Nanobody variants against a 2Fe-2S ferredoxin-type protein

The target is a 2Fe-2S ferredoxin-type domain-containing protein from Gammaproteobacteria.

Target sequence: MSFKAKSDGHRVIFNGADVGMFCPKTSLLENFDKYNIDIPSLCRAGKCGCCKMVLIKGQVRHGKQSALSEDELEENIVLACCAYSESDIEIELY

Starting nanobody, numbered sequentially rather than by an antibody scheme: EVQLVESGGGLVKPGGSLRLSCAASGFTFSIHMNFWFRQAPGKEREFVSAIDPRGNTNYADSVKGRFTISRDNAKNSLYLQMNSLRAEDTAVYYCVTRRRVGSKWEEYWGQGTLVTVSS

A model of the two together, with the target as the first chain:
Amino acid sequence: MSFKAKSDGHRVIFNGADVGMFCPKTSLLENFDKYNIDIPSLCRAGKCGCCKMVLIKGQVRHGKQSALSEDELEENIVLACCAYSESDIEIELY
Amino acid sequence: EVQLVESGGGLVKPGGSLRLSCAASGFTFSIHMNFWFRQAPGKEREFVSAIDPRGNTNYADSVKGRFTISRDNAKNSLYLQMNSLRAEDTAVYYCVTRRRVGSKWEEYWGQGTLVTVSS
């Protein structure tokens, strides 16, 4: 069994499938782009809400955003375009 | 065939009101994310308002309190009520929908409706 030591990222499971390691210094959306996974986006600035996702496990840090209500944040809805992984995460399409 | 057709634009004086409509055909608005974007002359397109399938709405700071997005599922139509209009609201307004087709997300834009706010 080969085992690769953790480097600069967090493991991401998307819709139940292991995508790989996400760089915590770039947004979730930018990381998904690198893996050629199509996440919807329009404004890419946390304003329109097009990039909503549901965080199942783990933690993210949000940058500035205005598209999610307090209730949506409490329900673990996140904006891929302005969220950054803070741990290994499991995340799904909204 | 998917089509989005905006209507309701026109010339209005500052402080006036307009109601924009967007009729969809070939798909159902209520199960998708729906948006109004606008583009003023010489500027990039900018977000105005959104409504999601659960009915959550949001607005750009510049229009909050003045504009209201709504959806009539029976008529498969999206609306933008614009009140207290200002000269800076002058733009072409676009109805936009993001729709999943297979494993990809497609974006659909109407052709736009012109709103001119002028004395």

All structures and effects described here come from computation, and none from experiment.

1. Changing the binder's arginine 98 to tryptophan leaves predicted affinity about where it was. In CDR3, Arg98 lies against the target's Pro40, Leu42 and Cys50. Tryptophan keeps the last two contacts and trades Pro40 for Ser41. Since an uncharged ring does about as well, the position probably depends more on nonpolar contact than on positive charge. The starting design remains the parent, meaning the best design so far, on which each step is built and against which it is judged.

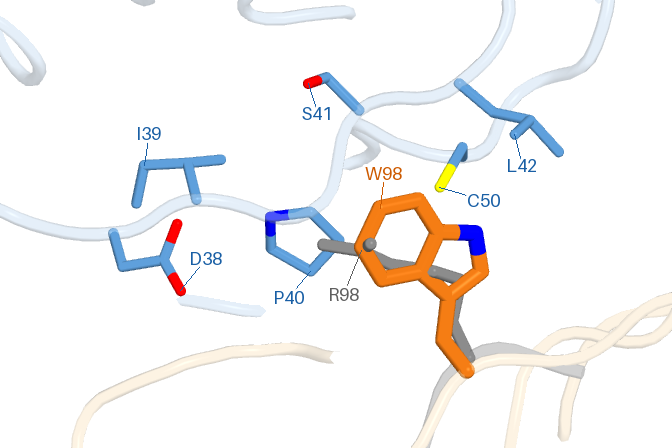
Arginine 98 to tryptophan, with the old side chain in gray, the new one in orange and target residues, including Pro40, Leu42 and Cys50, in blue. The close-ups each come from a single predicted structure, whose polar contacts are dashed; the discussion ignores those that don't recur across predictions.

2. In CDR2, aspartate 52 to glutamine decreases predicted affinity sharply. The parent's Asp52 forms a salt bridge with the target's Lys52, and both touches and hydrogen bonds to the target's Tyr94. Glutamine would remove a possible repulsion from the nearby target Glu72, but it cannot form the salt bridge, and the variant has no reliable modelled placement. The attraction to lysine seems to outweigh the awkward neighbor.

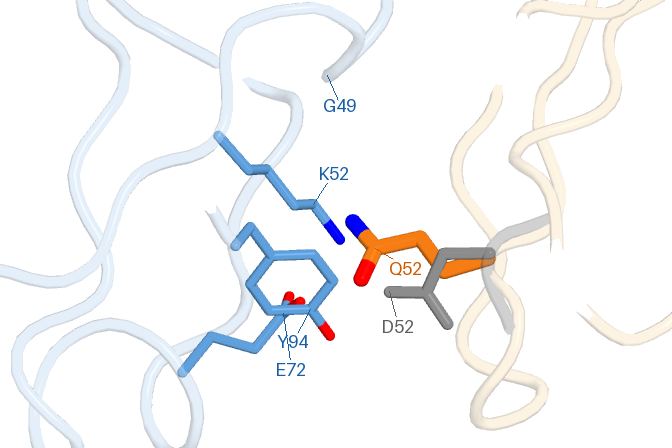
Aspartate 52 to glutamine, overlaid on the parent's pose beside target Lys52, Glu72 and Tyr94.

3. This step combines phenylalanine 35 to leucine with asparagine 58 to glycine, and the result is a large decrease in predicted affinity. In the parent, Phe35 of CDR1 covers the target's Leu42, Cys48 and Cys50, while Asn58 of CDR2 hydrogen bonds to the backbone of target Lys47 and rests on target Ala67. Both replacements are smaller, and glycine has no side chain to make that bond. The variant's position on the target is uncertain, and the loss cannot be assigned to either change alone.

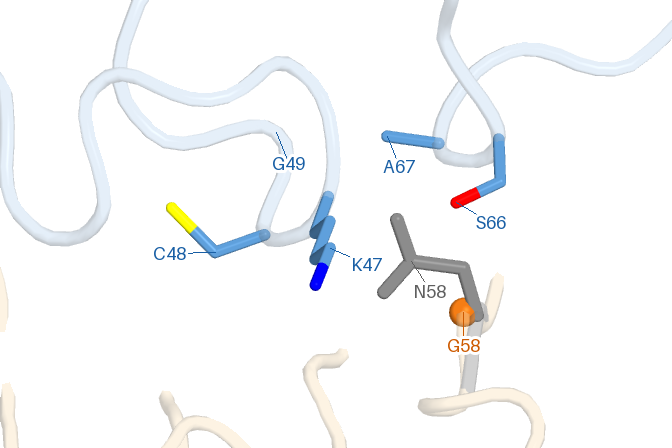
Asparagine 58 to glycine, superimposed on the parent's pose near target Lys47, Cys48 and Ala67.

4. Predicted affinity decreases when CDR2 is changed from arginine 54 to leucine. Arg54 lies along the target's Tyr94 and hydrogen bonds to it. Leucine offers nonpolar surface but no polar tip, so the missing bond is a plausible cause, although the variant's modelled complex is too uncertain to confirm it.

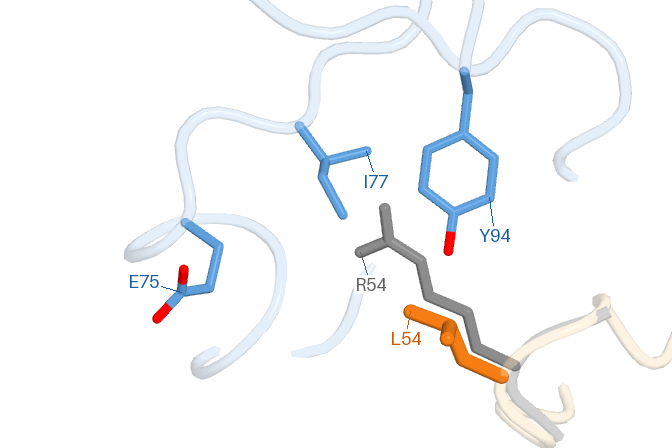
Arginine 54 to leucine, with target Glu75, Ile77 and Tyr94.

5. Phenylalanine 35 to tyrosine, made alone, brings a steep decrease in predicted affinity. The only addition is a hydroxyl, on a ring that sits against the target's Leu42, Cys48 and Cys50 in the parent. No dependable binding arrangement emerges for the variant. A likely reading is that this largely nonpolar spot poorly accommodates a group that needs extra room and a hydrogen bond partner.

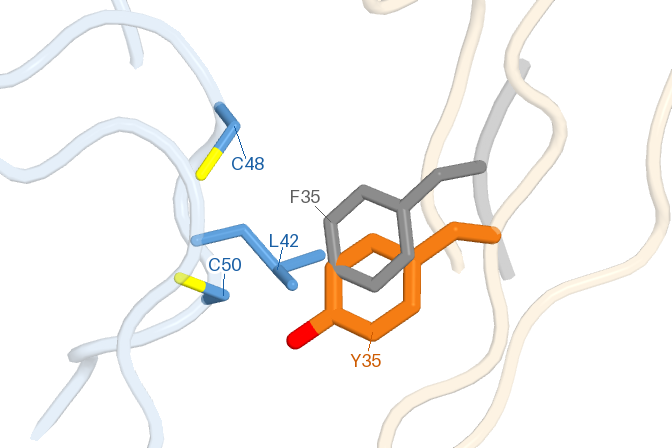
Phenylalanine 35 to tyrosine next to target Leu42, Cys48 and Cys50.

6. Histidine 32 to tyrosine and asparagine 56 to tyrosine go in together, and predicted affinity increases greatly. In CDR2, Asn56 touches and hydrogen bonds to the target's Glu72. The longer Tyr56 still lies against Glu72 but bonds to Glu75, in the same helical stretch of the target. Binder position 32, in CDR1, has no lasting target contact with either side chain. The contacts make Tyr56 the easier explanation, but the two changes are not tested apart. Both are carried into the new parent.

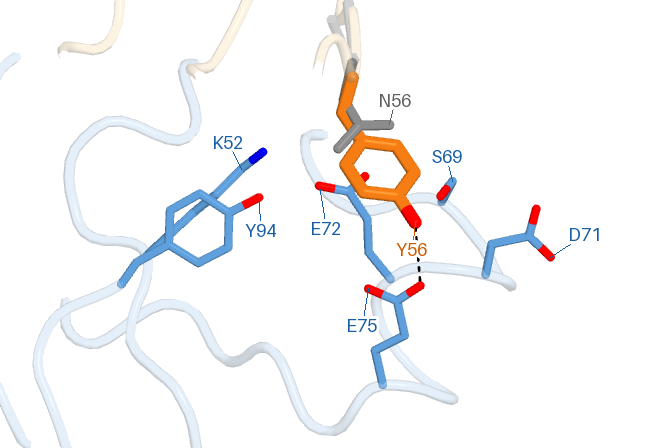
Asparagine 56 to tyrosine among target residues including Lys52, Glu72 and Glu75.

7. With arginine 99 to valine, predicted affinity increases. Neither residue makes a consistent contact with the target from this CDR3 position, so the contacts do not explain the gain. An effect on loop shape or overall charge is possible. Val99 becomes part of the parent.

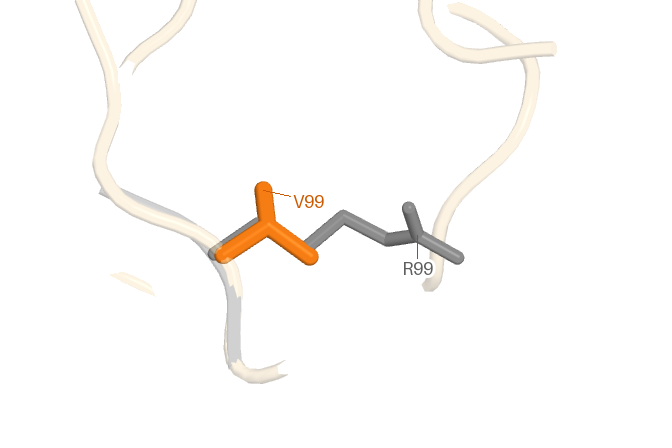
Arginine 99 to valine, with no target residue near enough to be drawn.

8. A decrease in predicted affinity follows the change of methionine 33 to serine. From CDR1, Met33 stretches across the target's Gly49, Cys50 and Lys52, whereas the short, polar serine holds none of these contacts. The hydrogen bond from binder Arg54 to target Tyr94 also disappears. Methionine's length appears to fill this part of the interface and may help keep CDR2 seated.

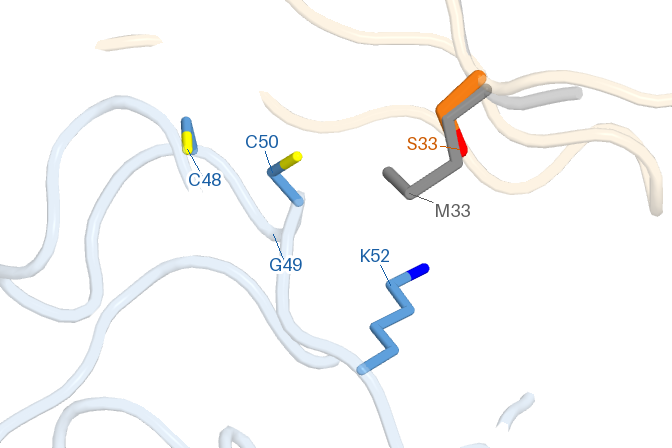
Methionine 33 to serine beside target Gly49, Cys50 and Lys52.

9. Tyrosine 56 to arginine makes no real difference to predicted affinity. Arginine keeps the contact with target Glu72 and replaces the hydrogen bond to target Glu75 with salt bridges to both glutamates. Salt bridges do not automatically beat a neutral hydrogen bond: the cost of stripping water from the charges and ordering a flexible side chain may cancel the attraction. The parent keeps Tyr56.

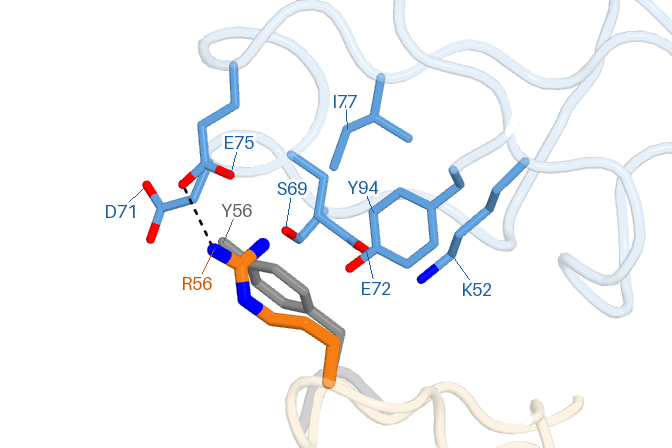
Tyrosine 56 to arginine, with target Asp71, Glu72 and Glu75 among the residues shown.

10. Changing asparagine 58 to tyrosine decreases predicted affinity by a wide margin. In the current parent, Asn58 hydrogen bonds to the target backbone at Lys47 and Cys48 and touches target Ala67. Backbone partners leave little freedom in distance or angle, and a bulky ring probably cannot stand in for the compact amide. The variant cannot be placed with confidence, so its own contacts are unknown.

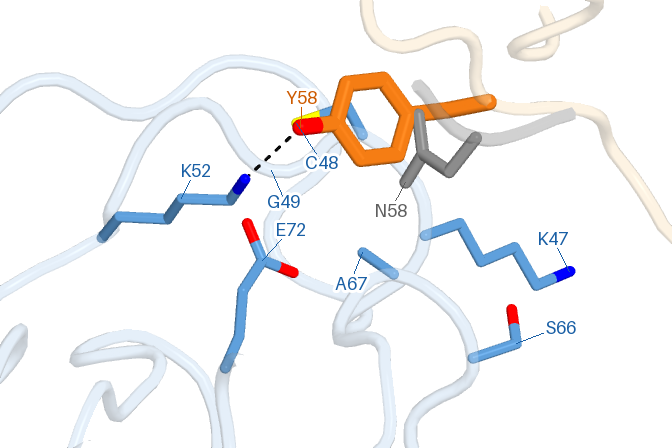
Asparagine 58 to tyrosine near target Lys47, Cys48 and Ala67.

11. Two CDR3 changes, valine 96 to tyrosine and arginine 98 to glutamate, together cause a large decrease in predicted affinity. Both original residues touch the target's Leu42. Arg98 also meets target Pro40 and Cys50 and, in this parent, bonds to the backbone of target Ser41. The model gives no trustworthy complex for the variant. Crowding by tyrosine or a carboxylate against nonpolar surface could each be responsible, and this step does not separate them.

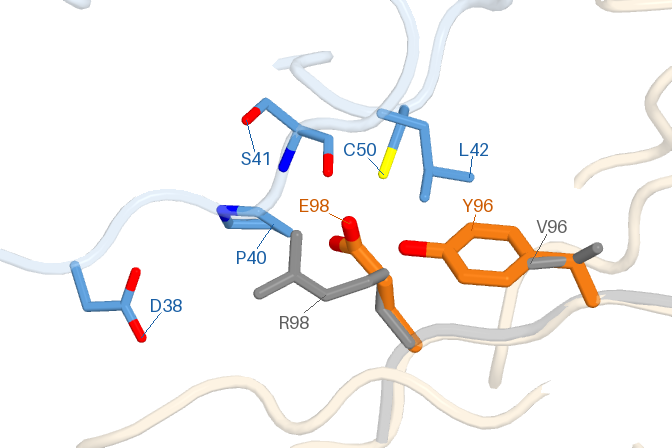
Valine 96 to tyrosine and arginine 98 to glutamate, laid onto the parent's pose by target Pro40, Ser41, Leu42 and Cys50.

12. Predicted affinity decreases heavily with tryptophan 105 to aspartate. In CDR3, Trp105 rests on the target's Asp38 and Pro40 and makes a backbone hydrogen bond to that aspartate. The replacement could in principle keep a backbone bond, but it gives up the broad ring and would bring a negative charge close to another. Either may explain why the variant has no well-defined binding mode.

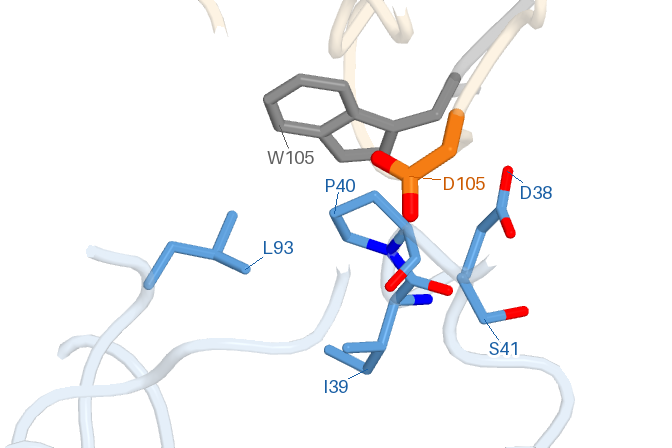
Tryptophan 105 to aspartate, overlaid on the parent's pose with target Asp38, Ile39 and Pro40.

13. Arginine 100 to alanine is paired with glutamate 107 to arginine, both in CDR3, and predicted affinity decreases strongly. Arg100 only grazes the target's Leu93, and alanine loses that contact. Arg107 stays against target Leu42 and adds a hydrogen bond to the backbone of target Ser41. Meanwhile, binder Arg98 lets go of Ser41 and Leu42 and bonds to the target backbone at Cys50 and Tyr94, and binder Arg54 loses its bond to Tyr94. The new bonds apparently fail to compensate for the rearrangement, though neither change can be singled out.

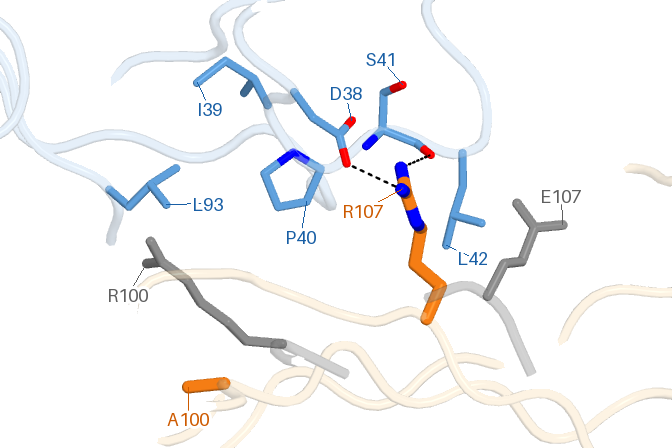
Arginine 100 to alanine and glutamate 107 to arginine, with target Ser41, Leu42 and Leu93.

14. Combining phenylalanine 35 to tyrosine with tyrosine 56 to arginine greatly decreases predicted affinity. Tyr35 touches the same target residues as phenylalanine, and Arg56 forms salt bridges with target Glu72 and Glu75. Elsewhere, however, binder Met33 loses target Cys50, and binder Arg54 loses its bond to target Tyr94. Because Arg56 alone is neutral in step 9 and Tyr35 alone is very costly in step 5, the added hydroxyl is the likelier cause.

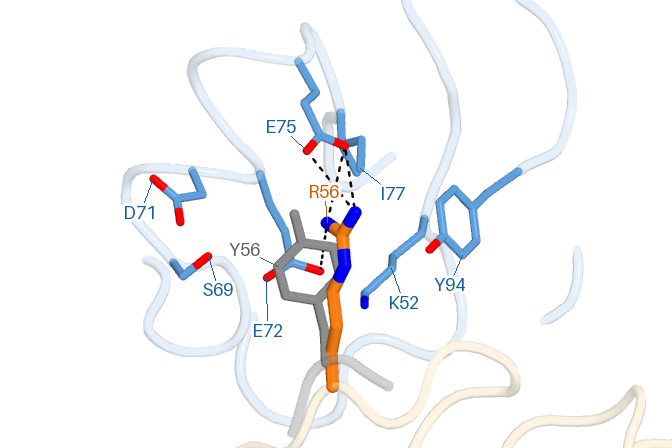
Tyrosine 56 to arginine in the double variant, near target Glu72, Glu75 and Tyr94.

15. Changing arginine 98 to valine increases predicted affinity. Valine keeps the contacts with the target's Pro40, Leu42 and Cys50 while giving up the hydrogen bond to the target's Ser41 backbone, and binder Trp105 gains a contact with target Ile39. A compact nonpolar residue may cover this patch without the cost of burying a charge. Tryptophan brings no gain in step 1, albeit in an earlier parent, which suggests that size matters too. Val98 is carried forward.

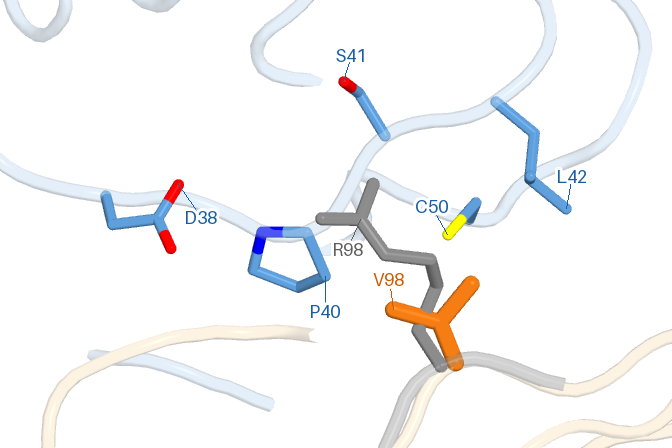
Arginine 98 to valine beside target Pro40, Ser41, Leu42 and Cys50.

16. With arginine 54 to tryptophan, predicted affinity decreases. In this parent, Arg54 forms a salt bridge with target Glu75 as well as touching and hydrogen bonding to target Tyr94. Tryptophan retains only the packing against Tyr94, and binder Met33 loses its contacts with target Cys50 and Lys52. Together with leucine in step 4, this suggests that nonpolar bulk cannot replace arginine's charged, hydrogen bonding tip here, and the parent keeps Arg54.

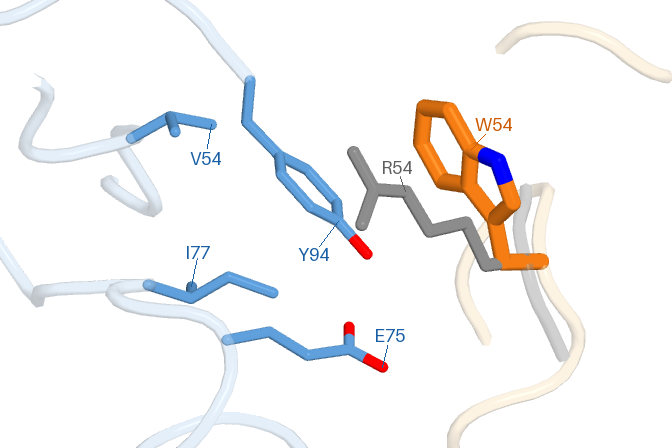
Arginine 54 to tryptophan, with target Val54, Glu75, Ile77 and Tyr94.

The best design overall comes from step 15, with a large increase in predicted affinity over the start and a confidently modelled interface. It carries histidine 32 to tyrosine, asparagine 56 to tyrosine, arginine 98 to valine and arginine 99 to valine.

Final sequence: EVQLVESGGGLVKPGGSLRLSCAASGFTFSIYMNFWFRQAPGKEREFVSAIDPRGYTNYADSVKGRFTISRDNAKNSLYLQMNSLRAEDTAVYYCVTVVRVGSKWEEYWGQGTLVTVSS

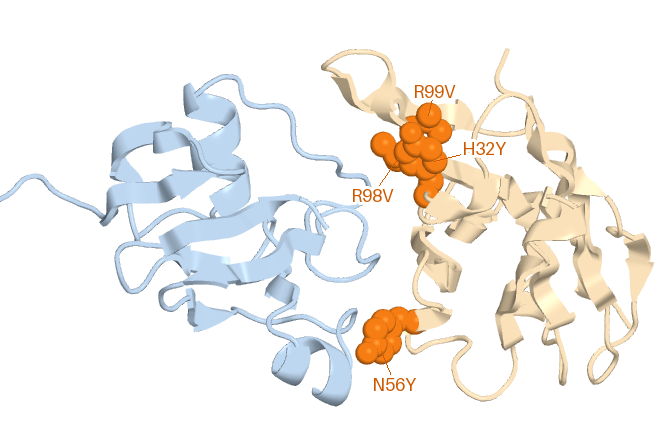
The whole final complex, with the target in pale blue, the binder in pale orange and the side chains that differ from the start as orange spheres.

The predictions favor a binder that covers the target's Pro40, Leu42, Cys48 and Cys50 with well-fitted nonpolar side chains. That means a long methionine at binder position 33, phenylalanine at 35 and compact valines at 96 and 98, flanked by framework Phe37 and Phe47. The binder's Trp105 extends this surface over target Asp38 to Pro40.

In CDR2, they favor specific polar partners: Asp52 for target Lys52, Arg54 for target Tyr94 and Glu75, and a small amide at 58 for the target backbone around Cys48. At binder position 56, tyrosine and arginine both reach target Glu72 and Glu75 and fare about equally. Val99 is favored for reasons the contacts do not show, while the separate worth of Tyr32 is unknown.

On the binder, the predictions argue against a hydroxyl on ring 35, a short polar residue at 33, a bulky ring at 58, an acid at 105, and removing the charge at 52 or 54. Extra salt bridges or hydrogen bonds do not by themselves increase predicted affinity, especially when neighboring contacts are lost.